The starting design is a 69-residue, three-helix minibinder set against methionyl-tRNA formyltransferase from Pseudomonas aeruginosa.

Target sequence: MVEAIAGLVAGTLHGEVQDDALATYAHKLNKDEARLDWSRPAVELERQVRAFTPWPVCHTSLADAPLKVLGASLGQGSGAPGTILEASRDGLLVACGEGALRLTRLQVPGGKPLAFADLYNSRREQFATGQVLGQ

Starting binder: HNLYYPSEEELKEIARRILRDGLGIPDPDEEEFESFLSFVKDVFENVDDPRERFAIILRQVYEVKRVLQ

Folding the sequences together gives this model.
Amino acid sequence: MVEAIAGLVAGTLHGEVQDDALATYAHKLNKDEARLDWSRPAVELERQVRAFTPWPVCHTSLADAPLKVLGASLGQGSGAPGTILEASRDGLLVACGEGALRLTRLQVPGGKPLAFADLYNSRREQFATGQVLGQ
Amino acid sequence: HNLYYPSEEELKEIARRILRDGLGIPDPDEEEFESFLSFVKDVFENVDDPRERFAIILRQVYEVKRVLQ
């Protein structure tokens, strides 16, 4: 059973790689590719967060601590890339290169993934307007 | 109903084969391996049908690769 299932999955993935995306699949997935670059448009970052959940999971940093980002939606606002524009139970609104991204599910080190409303209730001062992600 | 659920060692072997043969990562570092293994375990734990397990894993891998292009 295990070998048959693994062989089927690996064989199908191998065939797909050899068809269309061969050059892309030749590159090892690198942790930097999952790091959110806040200088990019919010639309692109929203797509990246959605695609990378549940694996490999996007990440950023705040006050030198890593922060996993598992859910986001488009918001409204502008500012220097990575700046927290608003923190509320509705999410953590962050300025991007174009537009703003609202972070809705995050994971702090040693914790489990949580809705931002829960993190906001317990860690309000850690997510203050004007702080900058990705530094 | 409930079909086969692999042992821990069998899940690790599945993850290694997909990484090596499907993703072109024959020698993942510890963090890469454990991250992918955790995803594979979660799929197997929450989905009983072998075809669905396969489809979910394949879809996720392709979604990531699409974004990286």

The binder's Ile14 and Ile18, on helix 1, and Phe54 and Leu58, on helix 3, rest against the target's N-terminal stretch. Helix 2 brings Ser35, Phe36 and Phe39 to target Trp55. Further along helix 3, Gln60 hydrogen-bonds to the target backbone, while Val64, Val67 and Leu68 gather around target Phe52.

Nothing here is measured: the structures are predictions, and every effect on binding is computed from them. Each candidate is compared with the parent, the best design so far, and its mutations are kept only if it improves on that parent. Residues belong to the binder unless marked as the target's.

## Candidate 1

The complex formed with F36I+Y62F+L68K is predicted to be far looser than with the parent. No reliable pose emerges, so only the old contacts can guide us. Phe36 lies against target Trp55, Tyr62 against target Glu16, and Leu68 against target Glu33 and Phe52. Losing a ring in helix 2 or adding charge beside target Phe52 could each be costly.

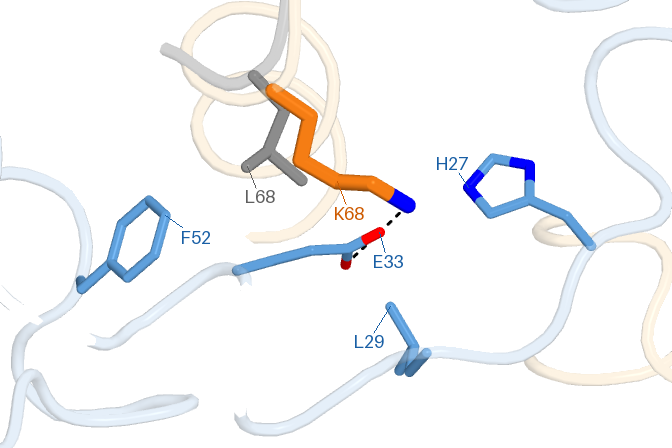
L68K near target His27, Leu29, Glu33 and Phe52, with the old side chain gray, the new one orange and the target's residues blue. Here and below, any dashes link polar atoms that lie close in one sampled model; the text follows the consensus of the predictions, so the two can differ.

## Candidate 2

With I18T+G22K+Q60E+Q69N, predicted binding drops sharply. The model cannot place this binder with confidence. In the parent, Gln60 hydrogen-bonds to the backbone of target Ala51, Thr53 and Trp55. Glutamate has the same shape but no side-chain donor, making it a plausible culprit. Threonine also offers less nonpolar surface where Ile18 meets target Val9 and Leu13.

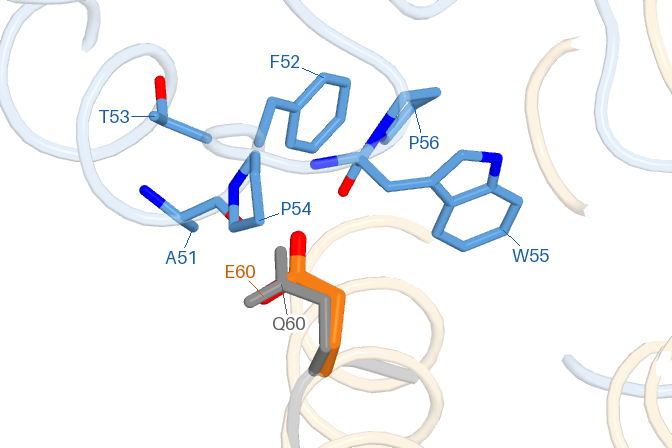
Q60E, overlaid on the parent's pose, beside target Ala51 through Pro56.

## Candidate 3

Binding after E31Q+Q60L+V61F is computed to be much worse than the parent's. Again the pose is uncertain. Leucine cannot make the hydrogen bonds of Gln60, neutral glutamine cannot keep Glu31's salt bridge to target Lys31, and phenylalanine may crowd target Leu13, which Val61 touches. Their effects cannot be separated.

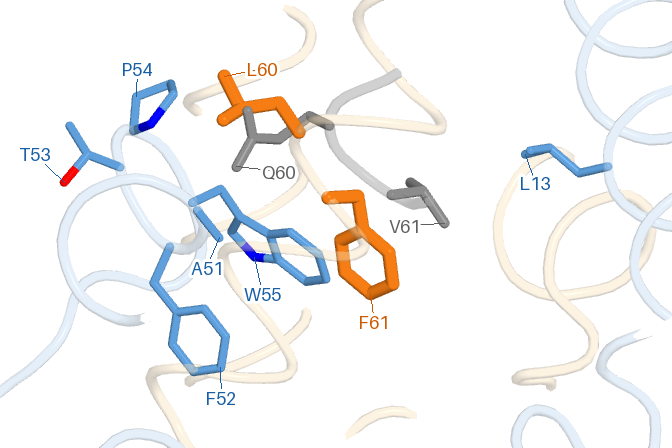
Q60L and V61F, overlaid on the parent's pose, with target Leu13 and Ala51 through Trp55.

## Candidate 4

The complex bearing E63V is likely about as tight as the parent's. Glu63, on helix 3, only grazes target Ala51, whereas valine packs against it. The pose shifts, bringing Leu23 onto target Trp55 but costing Gln60 its hydrogen bond to target Thr53. Gains and losses seem to cancel, and the starting design remains the parent.

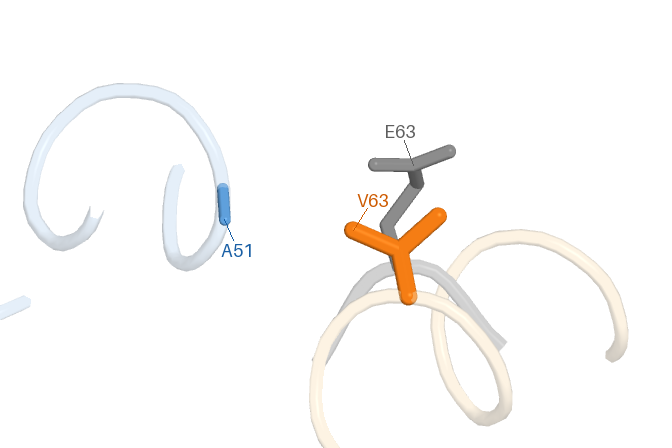
E63V beside target Ala51.

## Candidate 5

E32M raises predicted binding. Glu32, on helix 2, scarcely reaches target Lys28 and Leu29; methionine settles against that leucine. A flexible, nonpolar chain probably suits this surface better than a carboxylate. The gain comes even though Glu31 loses its salt bridge to target Lys31 and Gln60 packs less against target Trp55. E32M is carried forward.

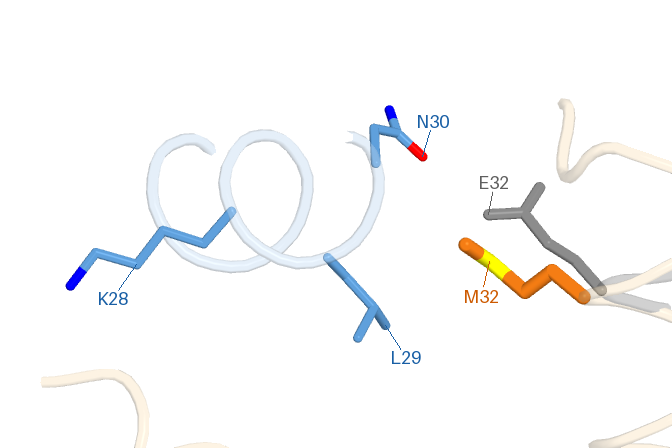
E32M with target Lys28, Leu29 and Asn30.

## Candidate 6

Binding after I14N+G24W+F54Y+Y62T is expected to be on par with the parent's. Asn14 meets target Ala6, and Trp24, in the loop after helix 1, reaches target His14 and Leu22. Tyr54 keeps its nonpolar packing and adds a hydrogen bond to target Thr12, while Thr62 gives up the one to target Glu16. Extra contacts do not automatically improve a design, and none of these mutations is kept.

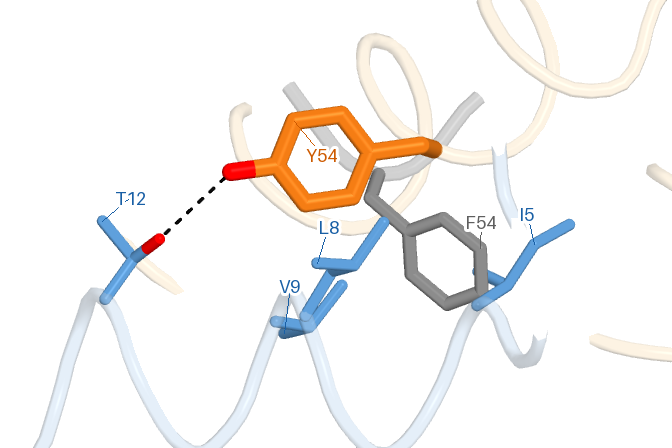
F54Y among target Ile5, Leu8, Val9 and Thr12.

## Candidate 7

The complex with S35T+V67L+L68F is likely much looser than the parent's. These substitutions look mild, yet no dependable pose is found. Ser35 hydrogen-bonds to target Trp55, Val67 packs against target Ala51 and Phe52, and Leu68 fits among target Lys28, Leu29, Glu33 and Phe52. Keeping polarity while changing shape may not be enough in such close quarters.

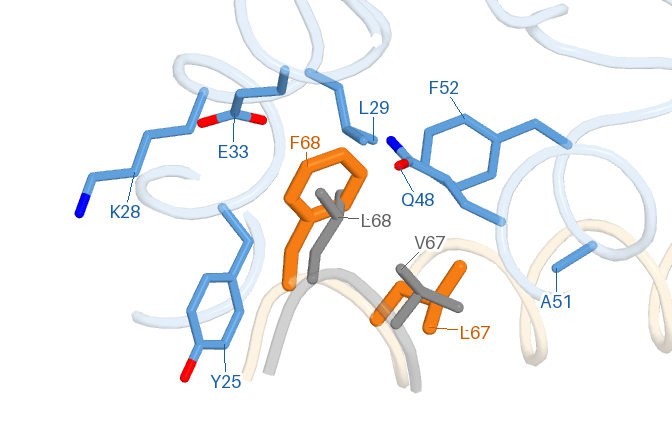
L68F and V67L near target Lys28, Leu29, Glu33, Ala51 and Phe52.

## Candidate 8

With L23M+F39M+L68V, computed binding falls steeply. The binder has no convincing placement. Leu23 and Phe39 both lean on target Trp55, with Phe39 also covering target Pro54. Methionine keeps these positions nonpolar but is floppier, and valine may be too short to fill the space Leu68 occupies.

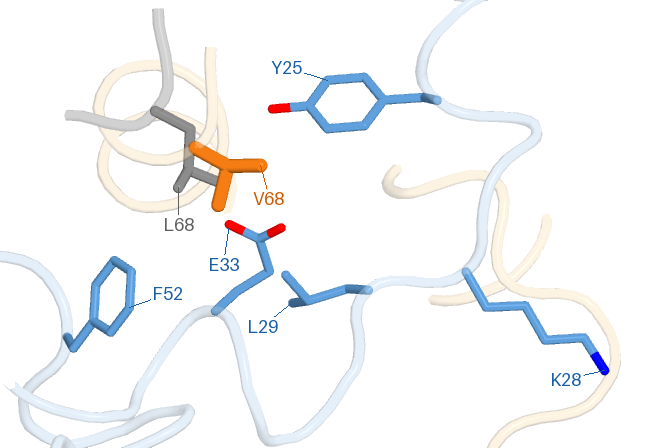
L68V with target Tyr25, Lys28, Leu29, Glu33 and Phe52.

## Candidate 9

Binding after E10Q+R17I+I25A+F36R is predicted to be far below the parent's. With the pose unresolved, consider what is removed. On helix 1, Glu10 touches target Val2 and Arg17 forms a salt bridge with target Glu3; in the loop, Ile25 packs against target Ala26. Phe36 also trades its ring for a charged chain beside target Trp55. Any of these could contribute.

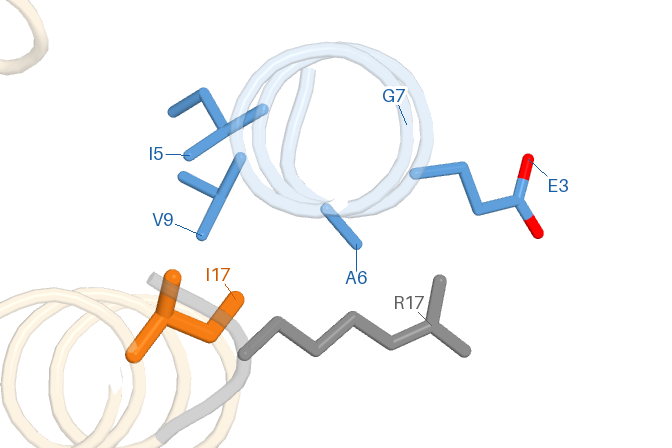
R17I near target Glu3, Ala6 and Val9.

## Candidate 10

The complex carrying I25Q+F36I+L58F is modelled as far looser than the parent's. No trustworthy pose is available. Glutamine puts a polar group where Ile25 meets target Ala26, and phenylalanine adds bulk where Leu58 meets target Thr12 and Leu13. F36I is shared with candidate 1, which casts suspicion on it without isolating it.

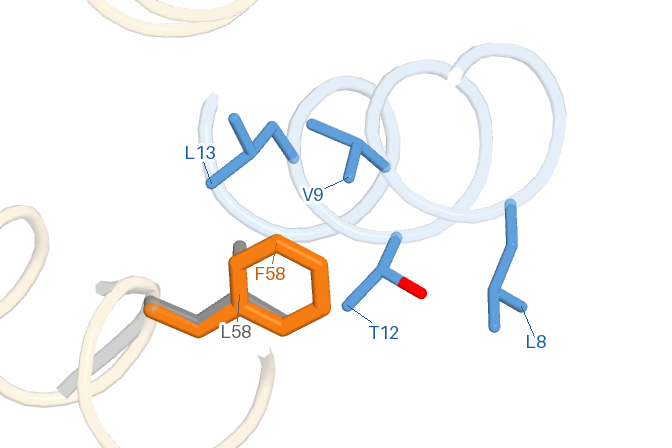
L58F beside target Leu8, Val9, Thr12 and Leu13.

## Candidate 11

D21E+L23V+E63A+L68D sends predicted binding down sharply. The model settles on no clear pose. Asp21 and Glu63 hardly touch the target, so the other mutations are likelier causes. Valine shortens the reach of position 23 toward target Trp55, and aspartate places a negative charge near target Glu33, where leucine provides nonpolar packing.

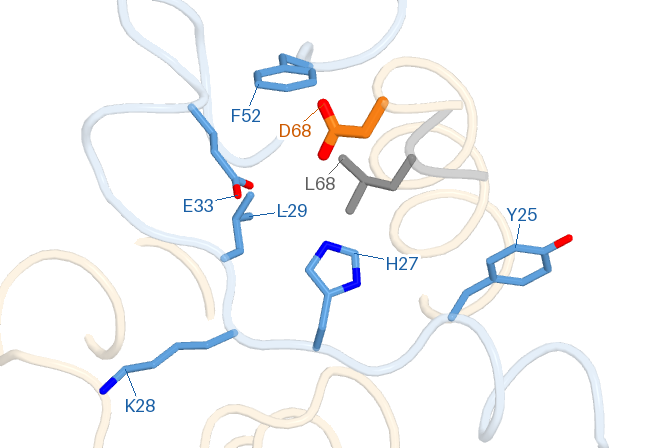
L68D among target Lys28, Leu29, Glu33 and Phe52.

## Candidate 12

Binding after L23F+I25V+V67F is predicted to be far better than the parent's. Phe23 retains target Trp55 and adds target Leu29. Phe67 keeps target Ala51 and Phe52 and extends along that helix to target Arg47 and Gln48. Val25 loses its packing on target Ala26, while Glu31 regains its salt bridge.

The broad rings probably supply the gain by covering surface that smaller side chains leave open, though neither is tested alone. All three mutations pass into the new parent.

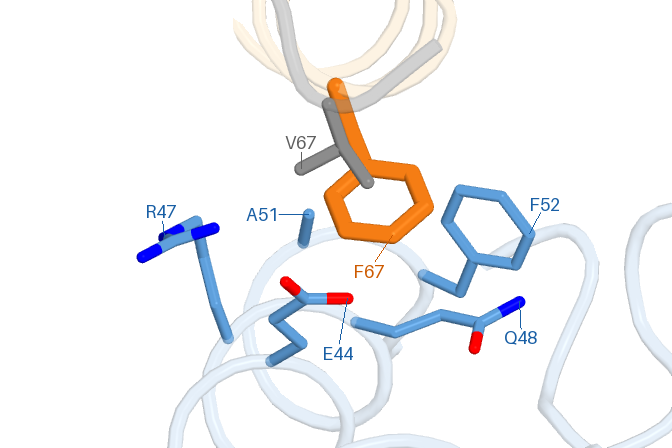
V67F against target Glu44, Arg47, Gln48, Ala51 and Phe52.

## Candidate 13

The complex with D49S is likely no different in tightness from the parent's. Position 49 lies in the loop between helices 2 and 3, and neither side chain makes a lasting contact with the target. The parent keeps its aspartate.

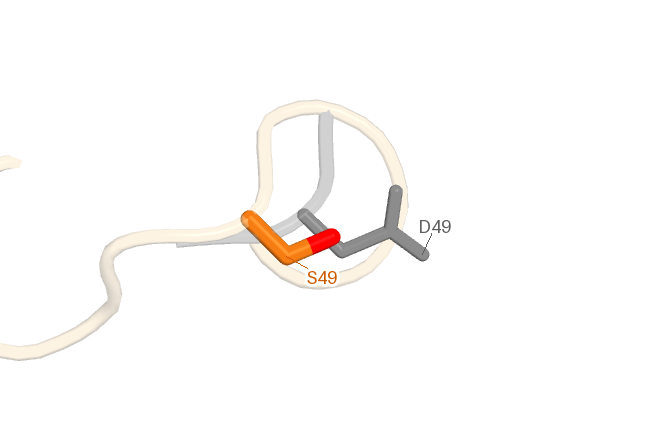
D49S, with no target residue close enough to draw.

## Candidate 14

With Y4F+V25I+Q60H, expected binding goes down. Phe4 loses the contact tyrosine makes with target Met1. Ile25 gains packing on target Lys28 and Leu29, although Met32 slips off the latter. His60 still hydrogen-bonds to the backbone of target Trp55, but loses target Ala51 and Pro54. Its rigid ring may be unable to match glutamine's geometry.

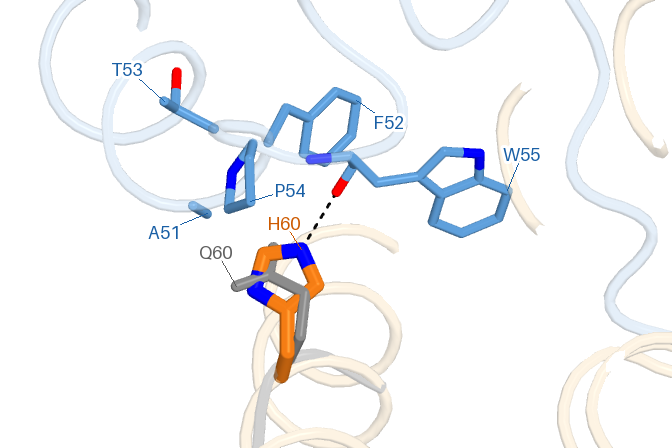
Q60H beside target Ala51 through Trp55.

## Candidate 15

Binding after G22E+V25I+V43T+L58Y is computed to be better than the parent's. The pose shifts. Restored Ile25 packs against target Ala26 and Leu29, Phe23 gains a backbone-to-backbone hydrogen bond with target Ala26, and Leu68 engages target Tyr25 and Lys28. Glu22 only brushes the target, and Thr43 makes no steady contact.

Tyr58 gives up leucine's packing on target Val9, Thr12 and Leu13, and the Glu31 salt bridge disappears again. Closer seating on target residues 25 to 29 appears to outweigh these losses. All four mutations are kept, with no single one owed the credit.

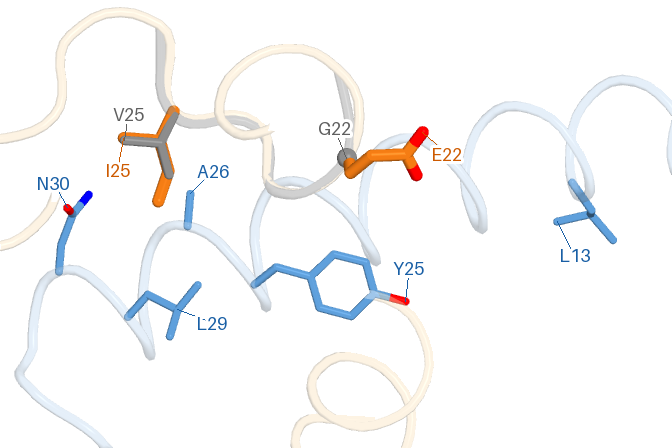
V25I and G22E near target Tyr25, Ala26, Leu29 and Asn30.

## Candidate 16

The complex formed with F36T+Q60Y+K65E is predicted to be much looser than the parent's. Its pose cannot be assigned reliably. Threonine removes a ring from beside target Trp55, and tyrosine is probably too bulky to reproduce the hydrogen bonds of Gln60. Glutamate reverses the charge where Lys65 lies against target Tyr25.

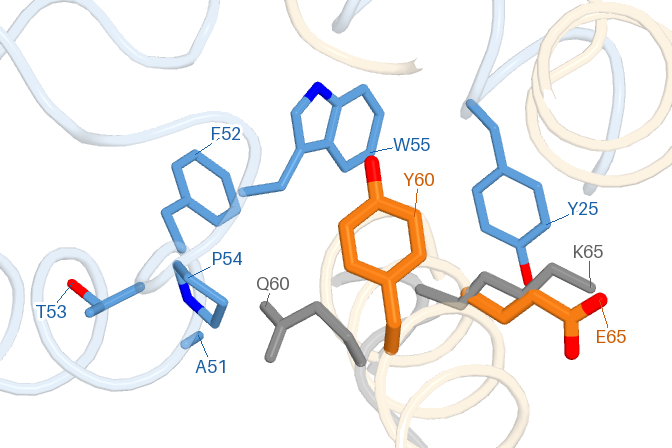
Q60Y and K65E, overlaid on the parent's pose, with target Tyr25 and Ala51 through Trp55.

## Candidate 17

E22Y+F23L+R51D lowers predicted binding. In a shifted pose, Tyr22 reaches target Leu13 and Asp51 touches target Met1. Leu23 still meets target Leu29 and Trp55, but lacks Phe23's packing on target Tyr25 and its backbone hydrogen bond to target Ala26. Met32 also leaves target Asn30. The new N-terminal contacts seem poor compensation.

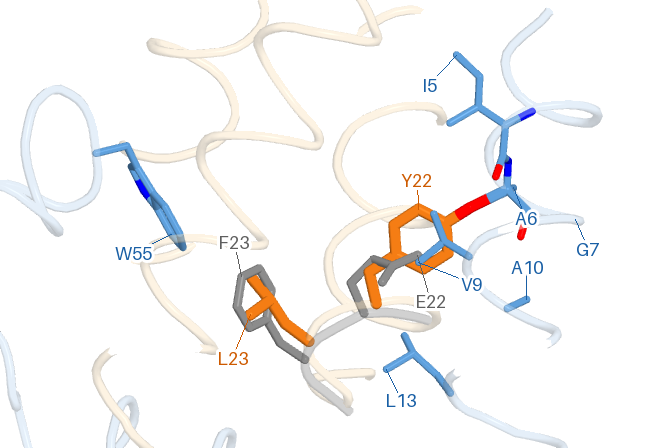
F23L and E22Y, with the parent overlaid on the new pose, near target Val9, Ala10, Leu13 and Trp55.

## Candidate 18

Binding after R53A is expected to match the parent's. This helix 3 position has no steady contact with the target as either arginine or alanine. Met32 loses its packing on target Asn30, apparently at little cost. The mutation is not kept.

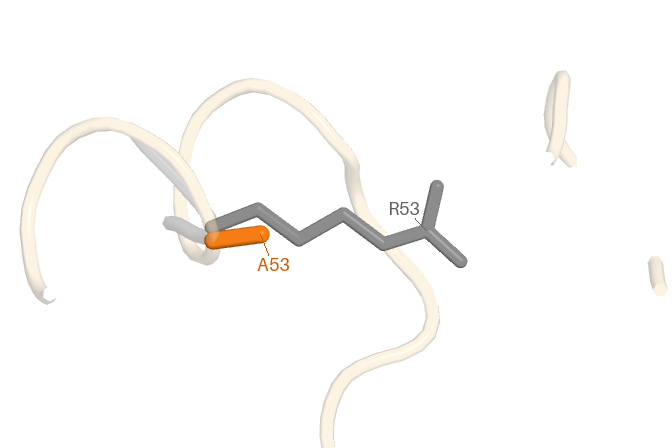
R53A, with the parent overlaid on the new pose and no target residue close enough to draw.

## What this target wants

The best design is candidate 15, which has a confidently modelled interface and is predicted to bind far better than the starting design. It carries G22E+L23F+E32M+V43T+L58Y+V67F, with position 25 back at isoleucine.

Final binder: HNLYYPSEEELKEIARRILRDEFGIPDPDEEMFESFLSFVKDTFENVDDPRERFAIIYRQVYEVKRFLQ

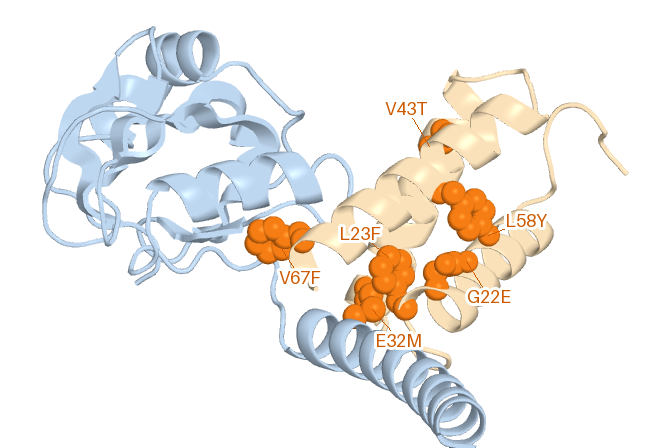
The whole final complex, with the target pale blue, the binder pale orange and side chains that differ from the start as orange spheres.

The predictions favor a nonpolar collar around target Pro54 and Trp55, formed by Leu19, Phe23, Phe36, Phe39 and Val64. Polar groups serve specific partners: Ser35 hydrogen-bonds to target Trp55, and the amide of Gln60 to the neighboring target backbone.

They also favor covering target Tyr25 through Asn30 with a ring at 23, isoleucine at 25, methionine at 32 and leucine at 68, while a ring at 67 spans target Arg47 to Phe52. Only the methionine's benefit is shown in isolation. Contacts with the target's N-terminal stretch and the salt bridge to target Lys31 appear dispensable, and the single mutations at 49, 53 and 63 change little.

The changes to avoid are replacements of Phe36, Gln60 and Leu68, especially ones that bring charge into nonpolar packing or remove the amide's hydrogen bonds. Every candidate altering one of these three is predicted to bind worse, though each carries other mutations as well.